Student: A phenylalanine in a loop near the start of Probable head completion protein 1 marks the site where this antibody Fv is modelled.

The target sequence is: MIFSQVTLQVEKTVKKKNGAEDNVIKPITLPAVKQRISQSRLDEFSMIGLGKNVRYELNGIGEMEDLIFNYFLDEKGETFKRTTWERNPKNNKMILEGLVSNGI

The starting design is: VH: QITLKESGPTLVKPTQTLTLTCTVSGFSLTKYAVHWIRQPPGKALEWLGVIYGGGFKFYNAAFMSRLTITKDNSKNQVVLTMNNMDPVDTATYYCARNLNYFIPFAYWGQGTLVTVSS VL: DIQMTQSPSSLSASVGDRVTITCKASQDISSNLAWYQQKPGKAPKLLIYDANQRHTGVPDRFSGSGYGTDFTFTISSLQPEDIATYFCQQDYKLPWTFGQGTKLEIK

Modelled complex:
Amino acid sequence: MIFSQVTLQVEKTVKKKNGAEDNVIKPITLPAVKQRISQSRLDEFSMIGLGKNVRYELNGIGEMEDLIFNYFLDEKGETFKRTTWERNPKNNKMILEGLVSNGI
Amino acid sequence: QITLKESGPTLVKPTQTLTLTCTVSGFSLTKYAVHWIRQPPGKALEWLGVIYGGGFKFYNAAFMSRLTITKDNSKNQVVLTMNNMDPVDTATYYCARNLNYFIPFAYWGQGTLVTVSS
Amino acid sequence: DIQMTQSPSSLSASVGDRVTITCKASQDISSNLAWYQQKPGKAPKLLIYDANQRHTGVPDRFSGSGYGTDFTFTISSLQPEDIATYFCQQDYKLPWTFGQGTKLEIK
């Protein structure tokens, strides 16, 4: 099995020297298996005019579910807006889906 | 206390298969990834691969054709198997764990030197 | 793969000196850079993560800076126990990669 990877743009709160809080992006890279999107899901996206979309499967570790991010990068560095981040109850792995983030 | 310890043969002949075991304590292999890294004498560290808590793996492409990482969660063991060993594979082999998703290798095993020679 | 290039490869300095080591990534790695200290016969010890954050228990004299491709590690006042080899590592994209190391010696 050849694994791909994704880089989640995780949103994280940090404290500044003055005690104030700031929000930063911490890139987190994880192995992932790229998957096919179901035909019914593709039809849904086509009906609302959305372009390129992707689906990945990642490890379903509990702490991973707590990660907060709106964007991720594929292995080529292309940015996708996250549309799905949820655990698959059948195999206990995380489902990651997104739409290309450029010009939409 | 979190610990990792590598064990296995210290001498391997060329073409043979190396099998190393990382025995962990103080954390669950179902929750944390374990990485294998090696260091040839006097040279840079080389990252070999990782097995995640849910069983996902990623191997460095340079070693992918002969590298396998497996684990037994109940025995607290992660196993590195590397086929077709060559003298250039002589190195100290480490297993290591991230502190968390944000902080890399905070926990290392002591390492084991594997010499590949006739 | 992302190449990590350290400079210098070796360095001699006196106790109390300010020591600076640089690490360059072959592509943008954001702030995903760590620094390790390694003494002979020992595993590496994590000093700095996220380019500029000290790991717990690491003395204040160790610091890091940088973003993107150019990173700097500094020891503000060298102590005798700081004799070691220092490595950078990117954790932005798999496979994770390390710099070749900088061997630090006391004059």

How do the two meet?

Tutor: Every structure and outcome here reflects a prediction of the interface, not a laboratory measurement. H: and L: mark the binder's heavy and light chains, each numbered sequentially, and target residues have no prefix. CDR-H2 covers that phenylalanine, Phe3, along with Pro31 and Asn59. CDR-H3 reaches Ile28 and Met64, while the light chain follows the strand from Lys26 to Thr29.

Student: What happens with H:lysine 57 to tryptophan and H:phenylalanine 58 to isoleucine, both in CDR-H2?

Tutor: This variant is predicted to bind more weakly than the parent, the best design so far, which changes only when a variant beats it. Both original residues lie against Phe3, and H:Phe58 also meets Ser4 and Pro31. The variant cannot be placed reliably, so a poorer fit around Phe3 is only an inference.

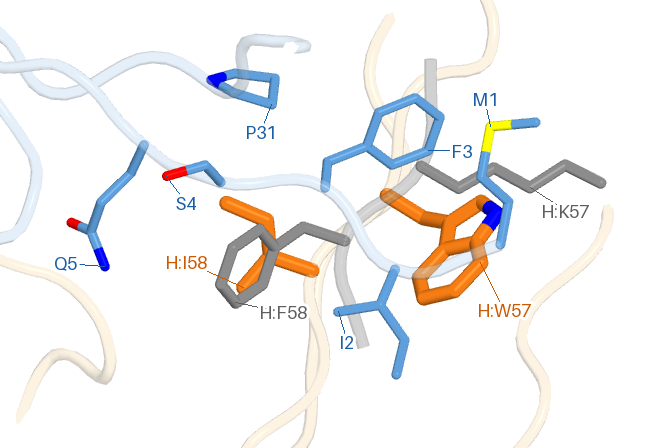
H:lysine 57 to tryptophan and H:phenylalanine 58 to isoleucine near Phe3, Ser4 and Pro31, with old side chains gray, new ones orange and target residues blue. In every panel, a dashed line is a polar contact in that particular model; the text follows the consensus of the predictions, so the two can differ.

Student: And L:aspartate 50 to tyrosine with L:lysine 93 to serine?

Tutor: Together they are predicted to impair binding greatly. In the parent, L:Asp50 of CDR-L2 forms a salt bridge with Lys26, and L:Lys93 of CDR-L3 hydrogen-bonds to the Glu75 backbone. The new pose is uncertain, but tyrosine lacks the charge and serine the reach, so either could contribute.

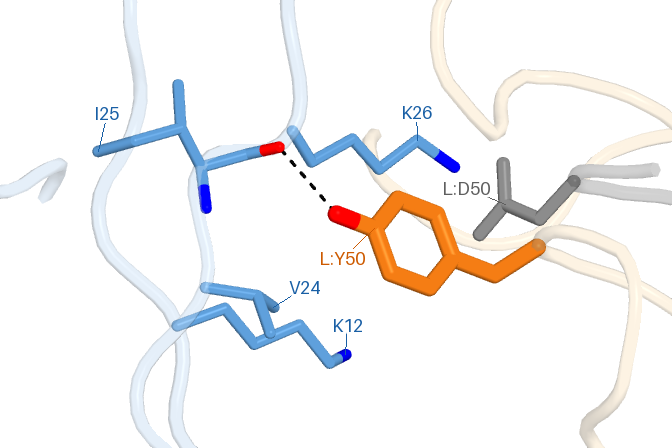
L:aspartate 50 to tyrosine, beside Lys12 and Lys26.

Student: What about H:tyrosine 101 to valine, in CDR-H3?

Tutor: It is predicted to bind more weakly. The tyrosine rests on the hydrophobic side chains of Leu30 and Met64. Valine may be too short for this patch, though there is no dependable pose to confirm that.

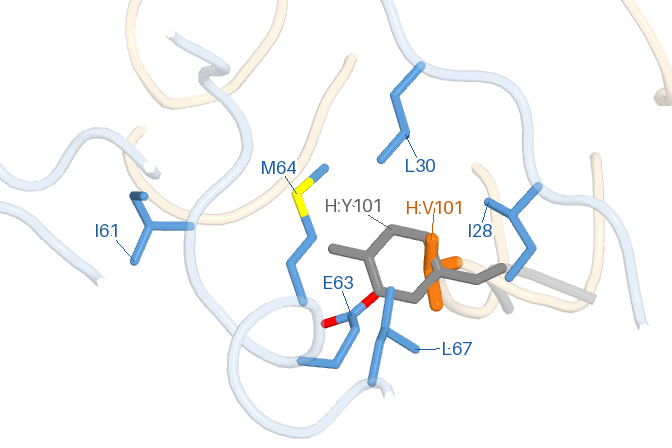
H:tyrosine 101 to valine, among Leu30, Ile61 and Met64.

Student: How does H:threonine 30 to glutamate fare with H:glycine 55 to aspartate?

Tutor: The pair is predicted to improve binding, and both edits enter the parent. In CDR-H2, H:Gly55 only grazes Asn59, whereas H:Asp55 forms a salt bridge with the target's Lys93. In CDR-H1, H:Glu30 stays as marginal to Ile61 as the threonine. Elsewhere H:Tyr52 gains Ile61, while H:Phe56 loses Pro31 and H:Tyr101 loses Leu30. Neither edit can take the credit alone.

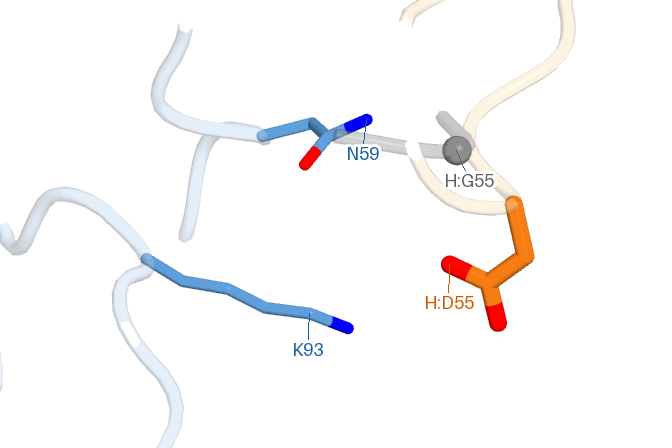
H:glycine 55 to aspartate, with the target's Asn59 and Lys93.

Student: What comes of H:glycine 54 to serine with L:lysine 93 to histidine?

Tutor: That variant is predicted to bind much more weakly. H:Gly54 in CDR-H2 scarcely meets Asn59, and L:Lys93 bonds to the Glu75 backbone. Perhaps the loop needs glycine's flexibility, or histidine cannot keep that bond, but no trustworthy pose emerges to decide.

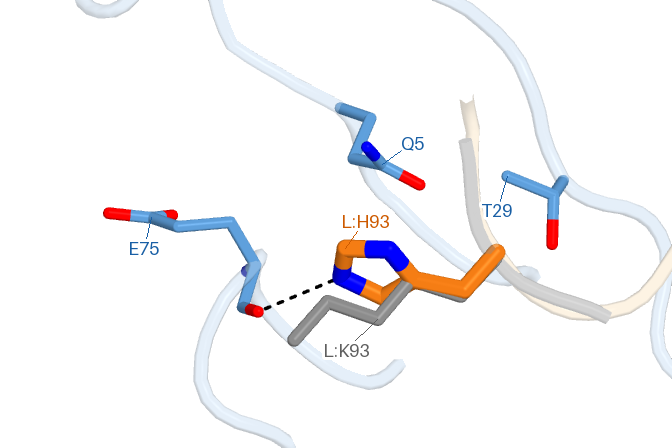
L:lysine 93 to histidine, near Gln5, Thr29 and Glu75.

Student: Suppose a charge is reversed, with H:aspartate 55 to lysine?

Tutor: Predicted binding is about the same, and the parent keeps aspartate. The salt bridge to the target's Lys93 disappears, the new lysine merely brushes Phe3, and L:Trp96 picks up Thr29. That suggests the bridge is dispensable.

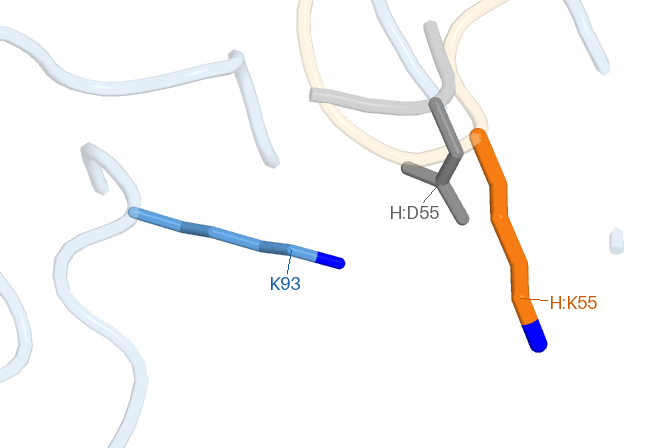
H:aspartate 55 to lysine, with the target's Lys93.

Student: And H:phenylalanine 56 to threonine, in CDR-H2?

Tutor: This edit is predicted to impair binding severely. The ring nestles among Phe3, Ala32, Val33, Glu57, Leu58, Asn59 and the target's Lys93. Threonine probably gives up much of that packing with nothing in return, although its placement is unresolved.

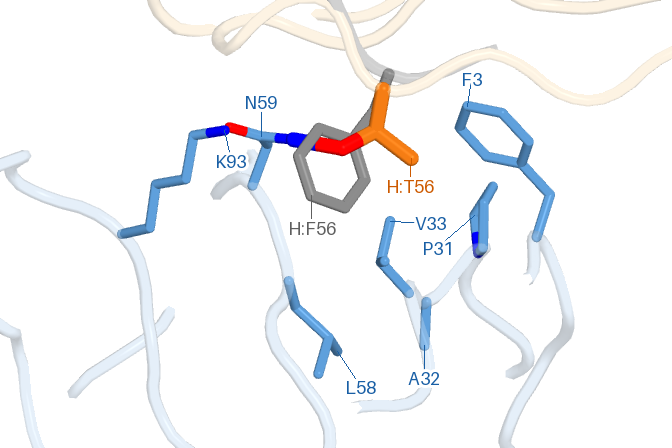
H:phenylalanine 56 to threonine, among Phe3, Val33, Leu58 and Asn59.

Student: What about H:aspartate 55 to asparagine with H:phenylalanine 102 to arginine?

Tutor: The variant is predicted to bind more weakly. H:Phe102 of CDR-H3 lies against Val10, Lys12, Lys26 and Ile28. Arginine keeps only the Ile28 packing and brings its positive charge close to Lys12. H:Asn55 loses the salt bridge, but lysine there does so without evident cost, making arginine the likelier cause.

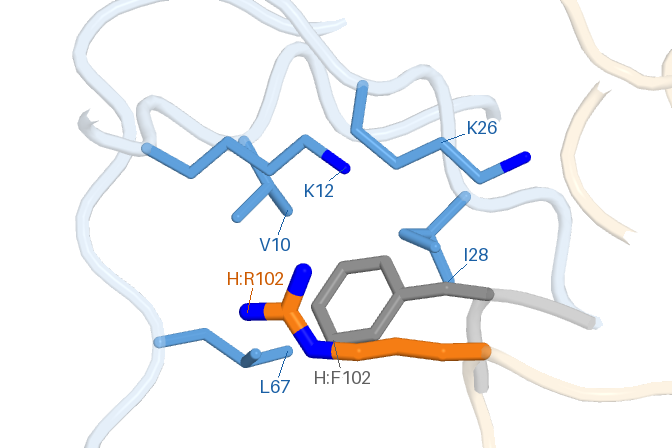
H:phenylalanine 102 to arginine, beside Val10, Lys12, Lys26 and Ile28.

Student: How does L:tyrosine 92 to threonine do, in CDR-L3?

Tutor: It is predicted to bind far more weakly. The tyrosine leans on Pro27, and its backbone hydrogen-bonds to Thr29. Aromatic rings stack well on proline, so losing the ring is a plausible cause, though the variant has no reliable pose.

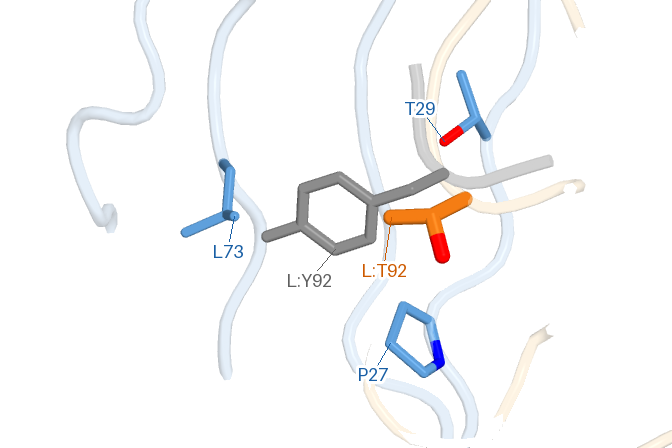
L:tyrosine 92 to threonine, near Pro27, Thr29 and Leu73.

Student: And H:phenylalanine 56 to tyrosine with L:serine 30 to leucine?

Tutor: These edits are predicted to impair binding greatly. H:Tyr56 keeps the ring's neighbours except Ala32 and adds a hydrogen bond to Glu57. In CDR-L1, L:Ser30 sits against Pro27, whereas leucine only skims Pro27 and Gln9. H:Tyr52 also loses Ile61. These modest shifts hardly explain so large a drop.

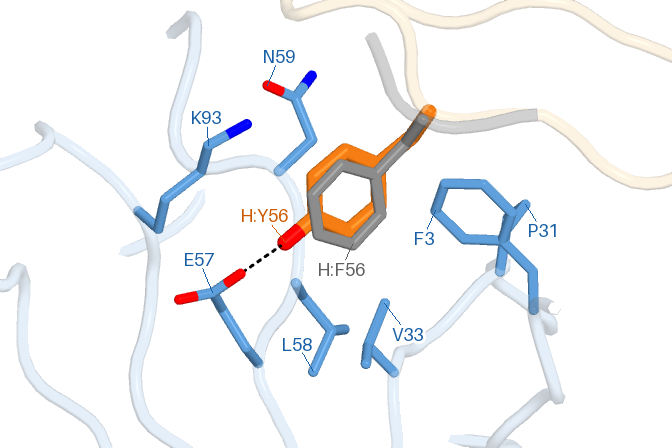
H:phenylalanine 56 to tyrosine, among Phe3, Val33, Glu57 and Asn59.

Student: What does H:phenylalanine 56 to tyrosine do alone?

Tutor: It leaves predicted binding essentially unchanged, so phenylalanine stays. Tyrosine again loses Ala32, and it hydrogen-bonds to both the side chain and the backbone of Glu57. This points to L:Leu30 as the trouble in the previous variant, at least alongside tyrosine, perhaps because it is too bulky beside Pro27.

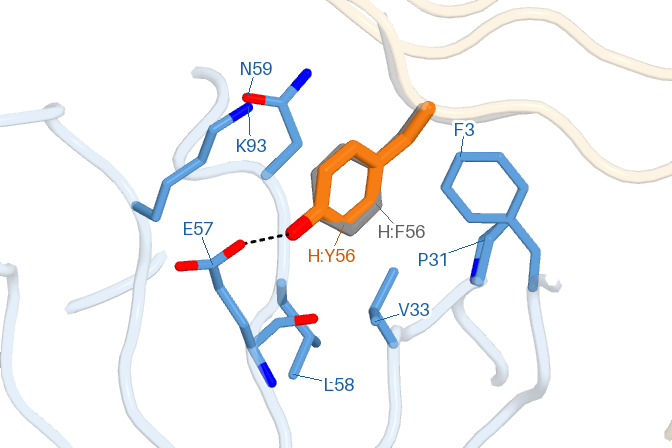
H:phenylalanine 56 to tyrosine, with Phe3, Glu57 and Leu58.

Student: What about H:glycine 53 to serine with H:phenylalanine 58 to histidine, both in CDR-H2?

Tutor: The combination is predicted to bind more weakly. Where glycine grazes Asn59 and Ile61, serine hydrogen-bonds to Asn59. Histidine keeps Pro31, adds Phe3 and trades packing on Ser4 for a bond to its backbone. However, H:Tyr52 loses Leu30, and light-chain packing on Pro27 and Thr29 thins. The new bonds may not repay those losses.

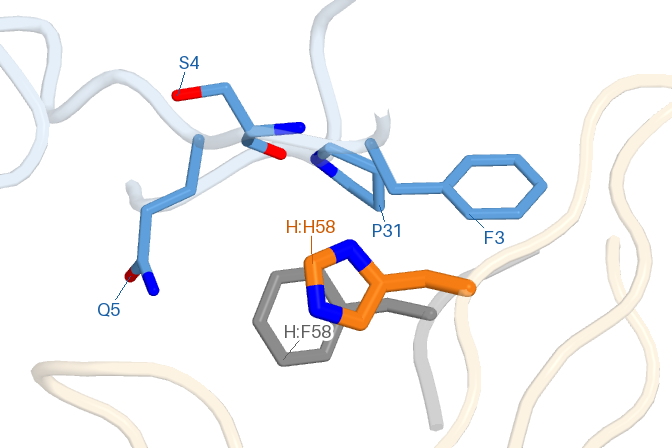
H:phenylalanine 58 to histidine, beside Phe3, Ser4 and Pro31.

Student: And L:asparagine 32 to aspartate with L:aspartate 91 to threonine?

Tutor: They are predicted to impair binding sharply. L:Asn32 of CDR-L1 rests on Pro27 and hydrogen-bonds to Lys26 and the Pro27 backbone, while L:Asp91 of CDR-L3 hardly reaches Lys26 and Thr29. Aspartate might attract lysine, but it cannot donate a hydrogen bond to a backbone carbonyl. With two edits and an uncertain pose, that explanation is tentative.

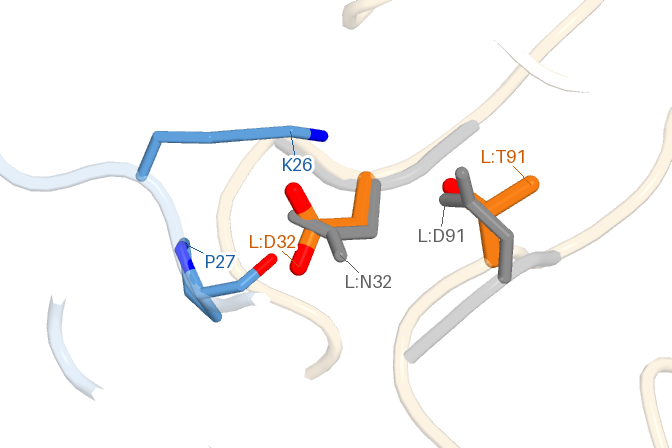
L:asparagine 32 to aspartate and L:aspartate 91 to threonine near Lys26 and Pro27, with the variant laid onto the parent's pose.

Student: What happens with H:glycine 53 to phenylalanine and H:tyrosine 101 to leucine?

Tutor: This variant is predicted to bind more tightly and becomes the parent. H:Phe53 spreads over Asn59, Gly60, Ile61 and Met64, where glycine offers almost nothing. H:Leu101 gives up the tyrosine's packing on Ile61 and Met64 and its bond to the Ile61 backbone, only brushing Ile28, Leu30, Met64 and Leu67. H:Tyr52 also loses Ile61, and L:Asn32 its bond to Lys26. The new ring may take over the hydrophobic patch, but the edits are not tested separately.

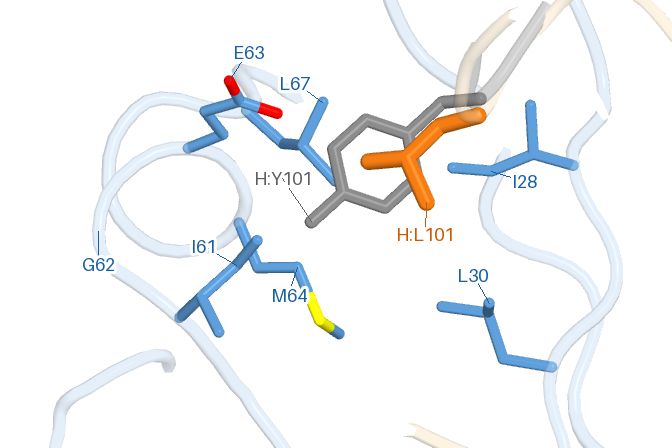
H:tyrosine 101 to leucine, among Leu30, Ile61, Met64 and Leu67.

Student: And L:leucine 94 to phenylalanine, in CDR-L3?

Tutor: The edit is predicted to improve binding and is carried forward. Phenylalanine retains the backbone hydrogen bond to Gln5 and the packing on Gln5, Thr29 and Pro31, then adds Leu30. The broader side chain seems to cover these strands more fully.

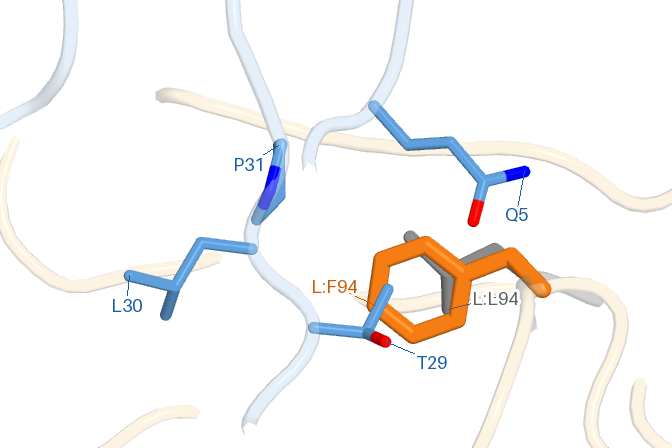
L:leucine 94 to phenylalanine, with Gln5, Thr29, Leu30 and Pro31.

Student: How about L:serine 30 to threonine with L:phenylalanine 94 to glycine?

Tutor: That variant is predicted to bind much more weakly. Threonine still meets Pro27. Glycine keeps the backbone bond to Gln5 but none of the ring's packing, and H:Phe58 loses Phe3 and Ser4. The missing ring looks the likelier cause, though threonine may contribute.

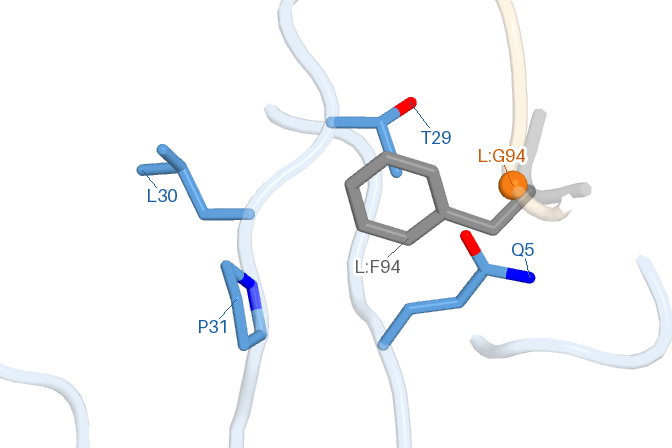
L:phenylalanine 94 to glycine, with Gln5, Thr29, Leu30 and Pro31.

Student: What of H:phenylalanine 56 to aspartate with L:aspartate 91 to glutamine?

Tutor: Binding is predicted to stay about level, and the parent stands. Aspartate keeps only Phe3, Pro31 and Asn59 of the ring's neighbours, but hydrogen-bonds to the side chain and backbone of Asn59. The H:Gly54 backbone also bonds to Asn59, and L:Gln91 remains peripheral, near Thr29. These bonds may offset the lost packing in a way threonine does not, although the parent differs and a second edit is present.

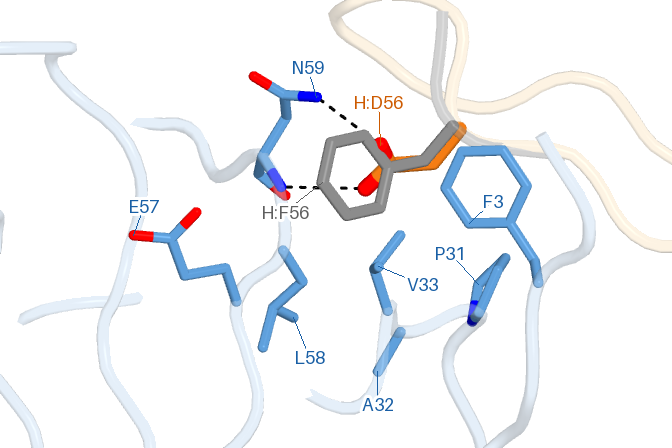
H:phenylalanine 56 to aspartate, among Phe3, Pro31 and Asn59.

Student: And H:tyrosine 52 to methionine, in CDR-H2?

Tutor: It is predicted to impair binding. Tyrosine covers Leu30 and Pro31, while methionine keeps Pro31 but turns to Asn59, Gly60 and Ile61. Other heavy-chain residues gain contacts at Gly60 and Ile61, yet H:Phe56 loses Ala32, Glu57 and Leu58. Tyrosine may therefore help seat the whole loop.

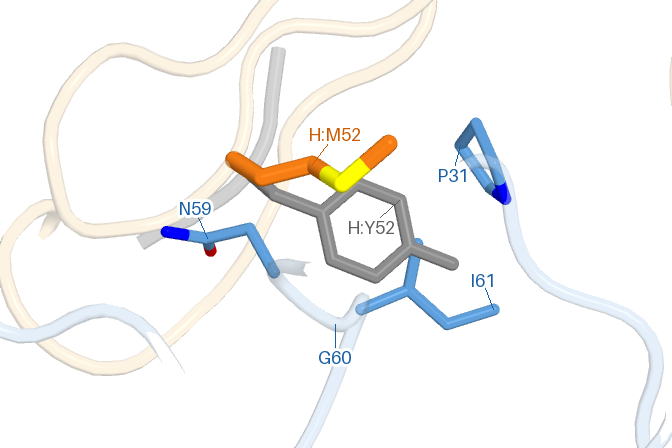
H:tyrosine 52 to methionine near Pro31, Asn59, Gly60 and Ile61, with the parent laid onto the variant's pose.

Student: Which design comes out best overall?

Tutor: It carries H:threonine 30 to glutamate, H:glycine 53 to phenylalanine, H:glycine 55 to aspartate, H:tyrosine 101 to leucine and L:leucine 94 to phenylalanine. It is predicted to bind far more tightly than the start, with a confidently modelled interface.

Its sequence is: VH: QITLKESGPTLVKPTQTLTLTCTVSGFSLEKYAVHWIRQPPGKALEWLGVIYFGDFKFYNAAFMSRLTITKDNSKNQVVLTMNNMDPVDTATYYCARNLNLFIPFAYWGQGTLVTVSS VL: DIQMTQSPSSLSASVGDRVTITCKASQDISSNLAWYQQKPGKAPKLLIYDANQRHTGVPDRFSGSGYGTDFTFTISSLQPEDIATYFCQQDYKFPWTFGQGTKLEIK

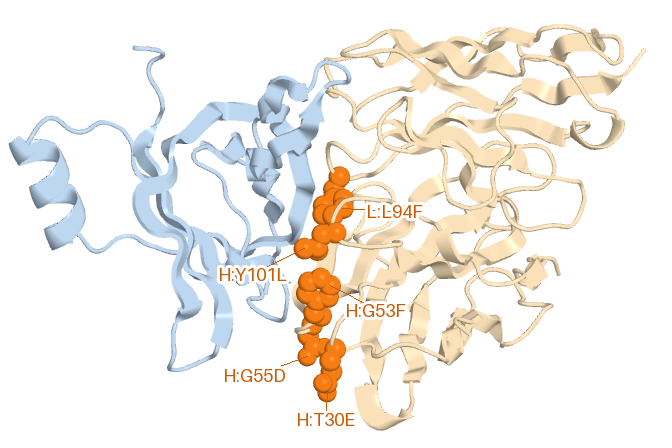
The whole final complex, with the target pale blue, the binder pale orange and the side chains that differ from the start as orange spheres.

Student: So what does this target want from a binder?

Tutor: The predictions favor aromatic cover across the site: H:Tyr52 and L:Phe94 over Leu30 and Pro31, and L:Tyr92 on Pro27. Paired edits suggest the same for H:Phe58 by Phe3, H:Phe102 by Val10 and Ile28, and H:Phe53 on Ile61 and Met64, with H:Leu101 against Leu67. H:56 suits phenylalanine or tyrosine, though aspartate bonding to Asn59 holds level in one setting.

They also favor keeping the light chain's polar contacts, again judging from paired edits: L:Asp50 with Lys26, L:Asn32 with Lys26 and Pro27, and L:Lys93 with the Glu75 backbone. Charge at H:55 seems to matter little. They disfavor threonine at H:56 or L:92, valine at H:101 and methionine at H:52, and probably also leucine at L:30, glycine at L:94 and a positive charge beside Lys12.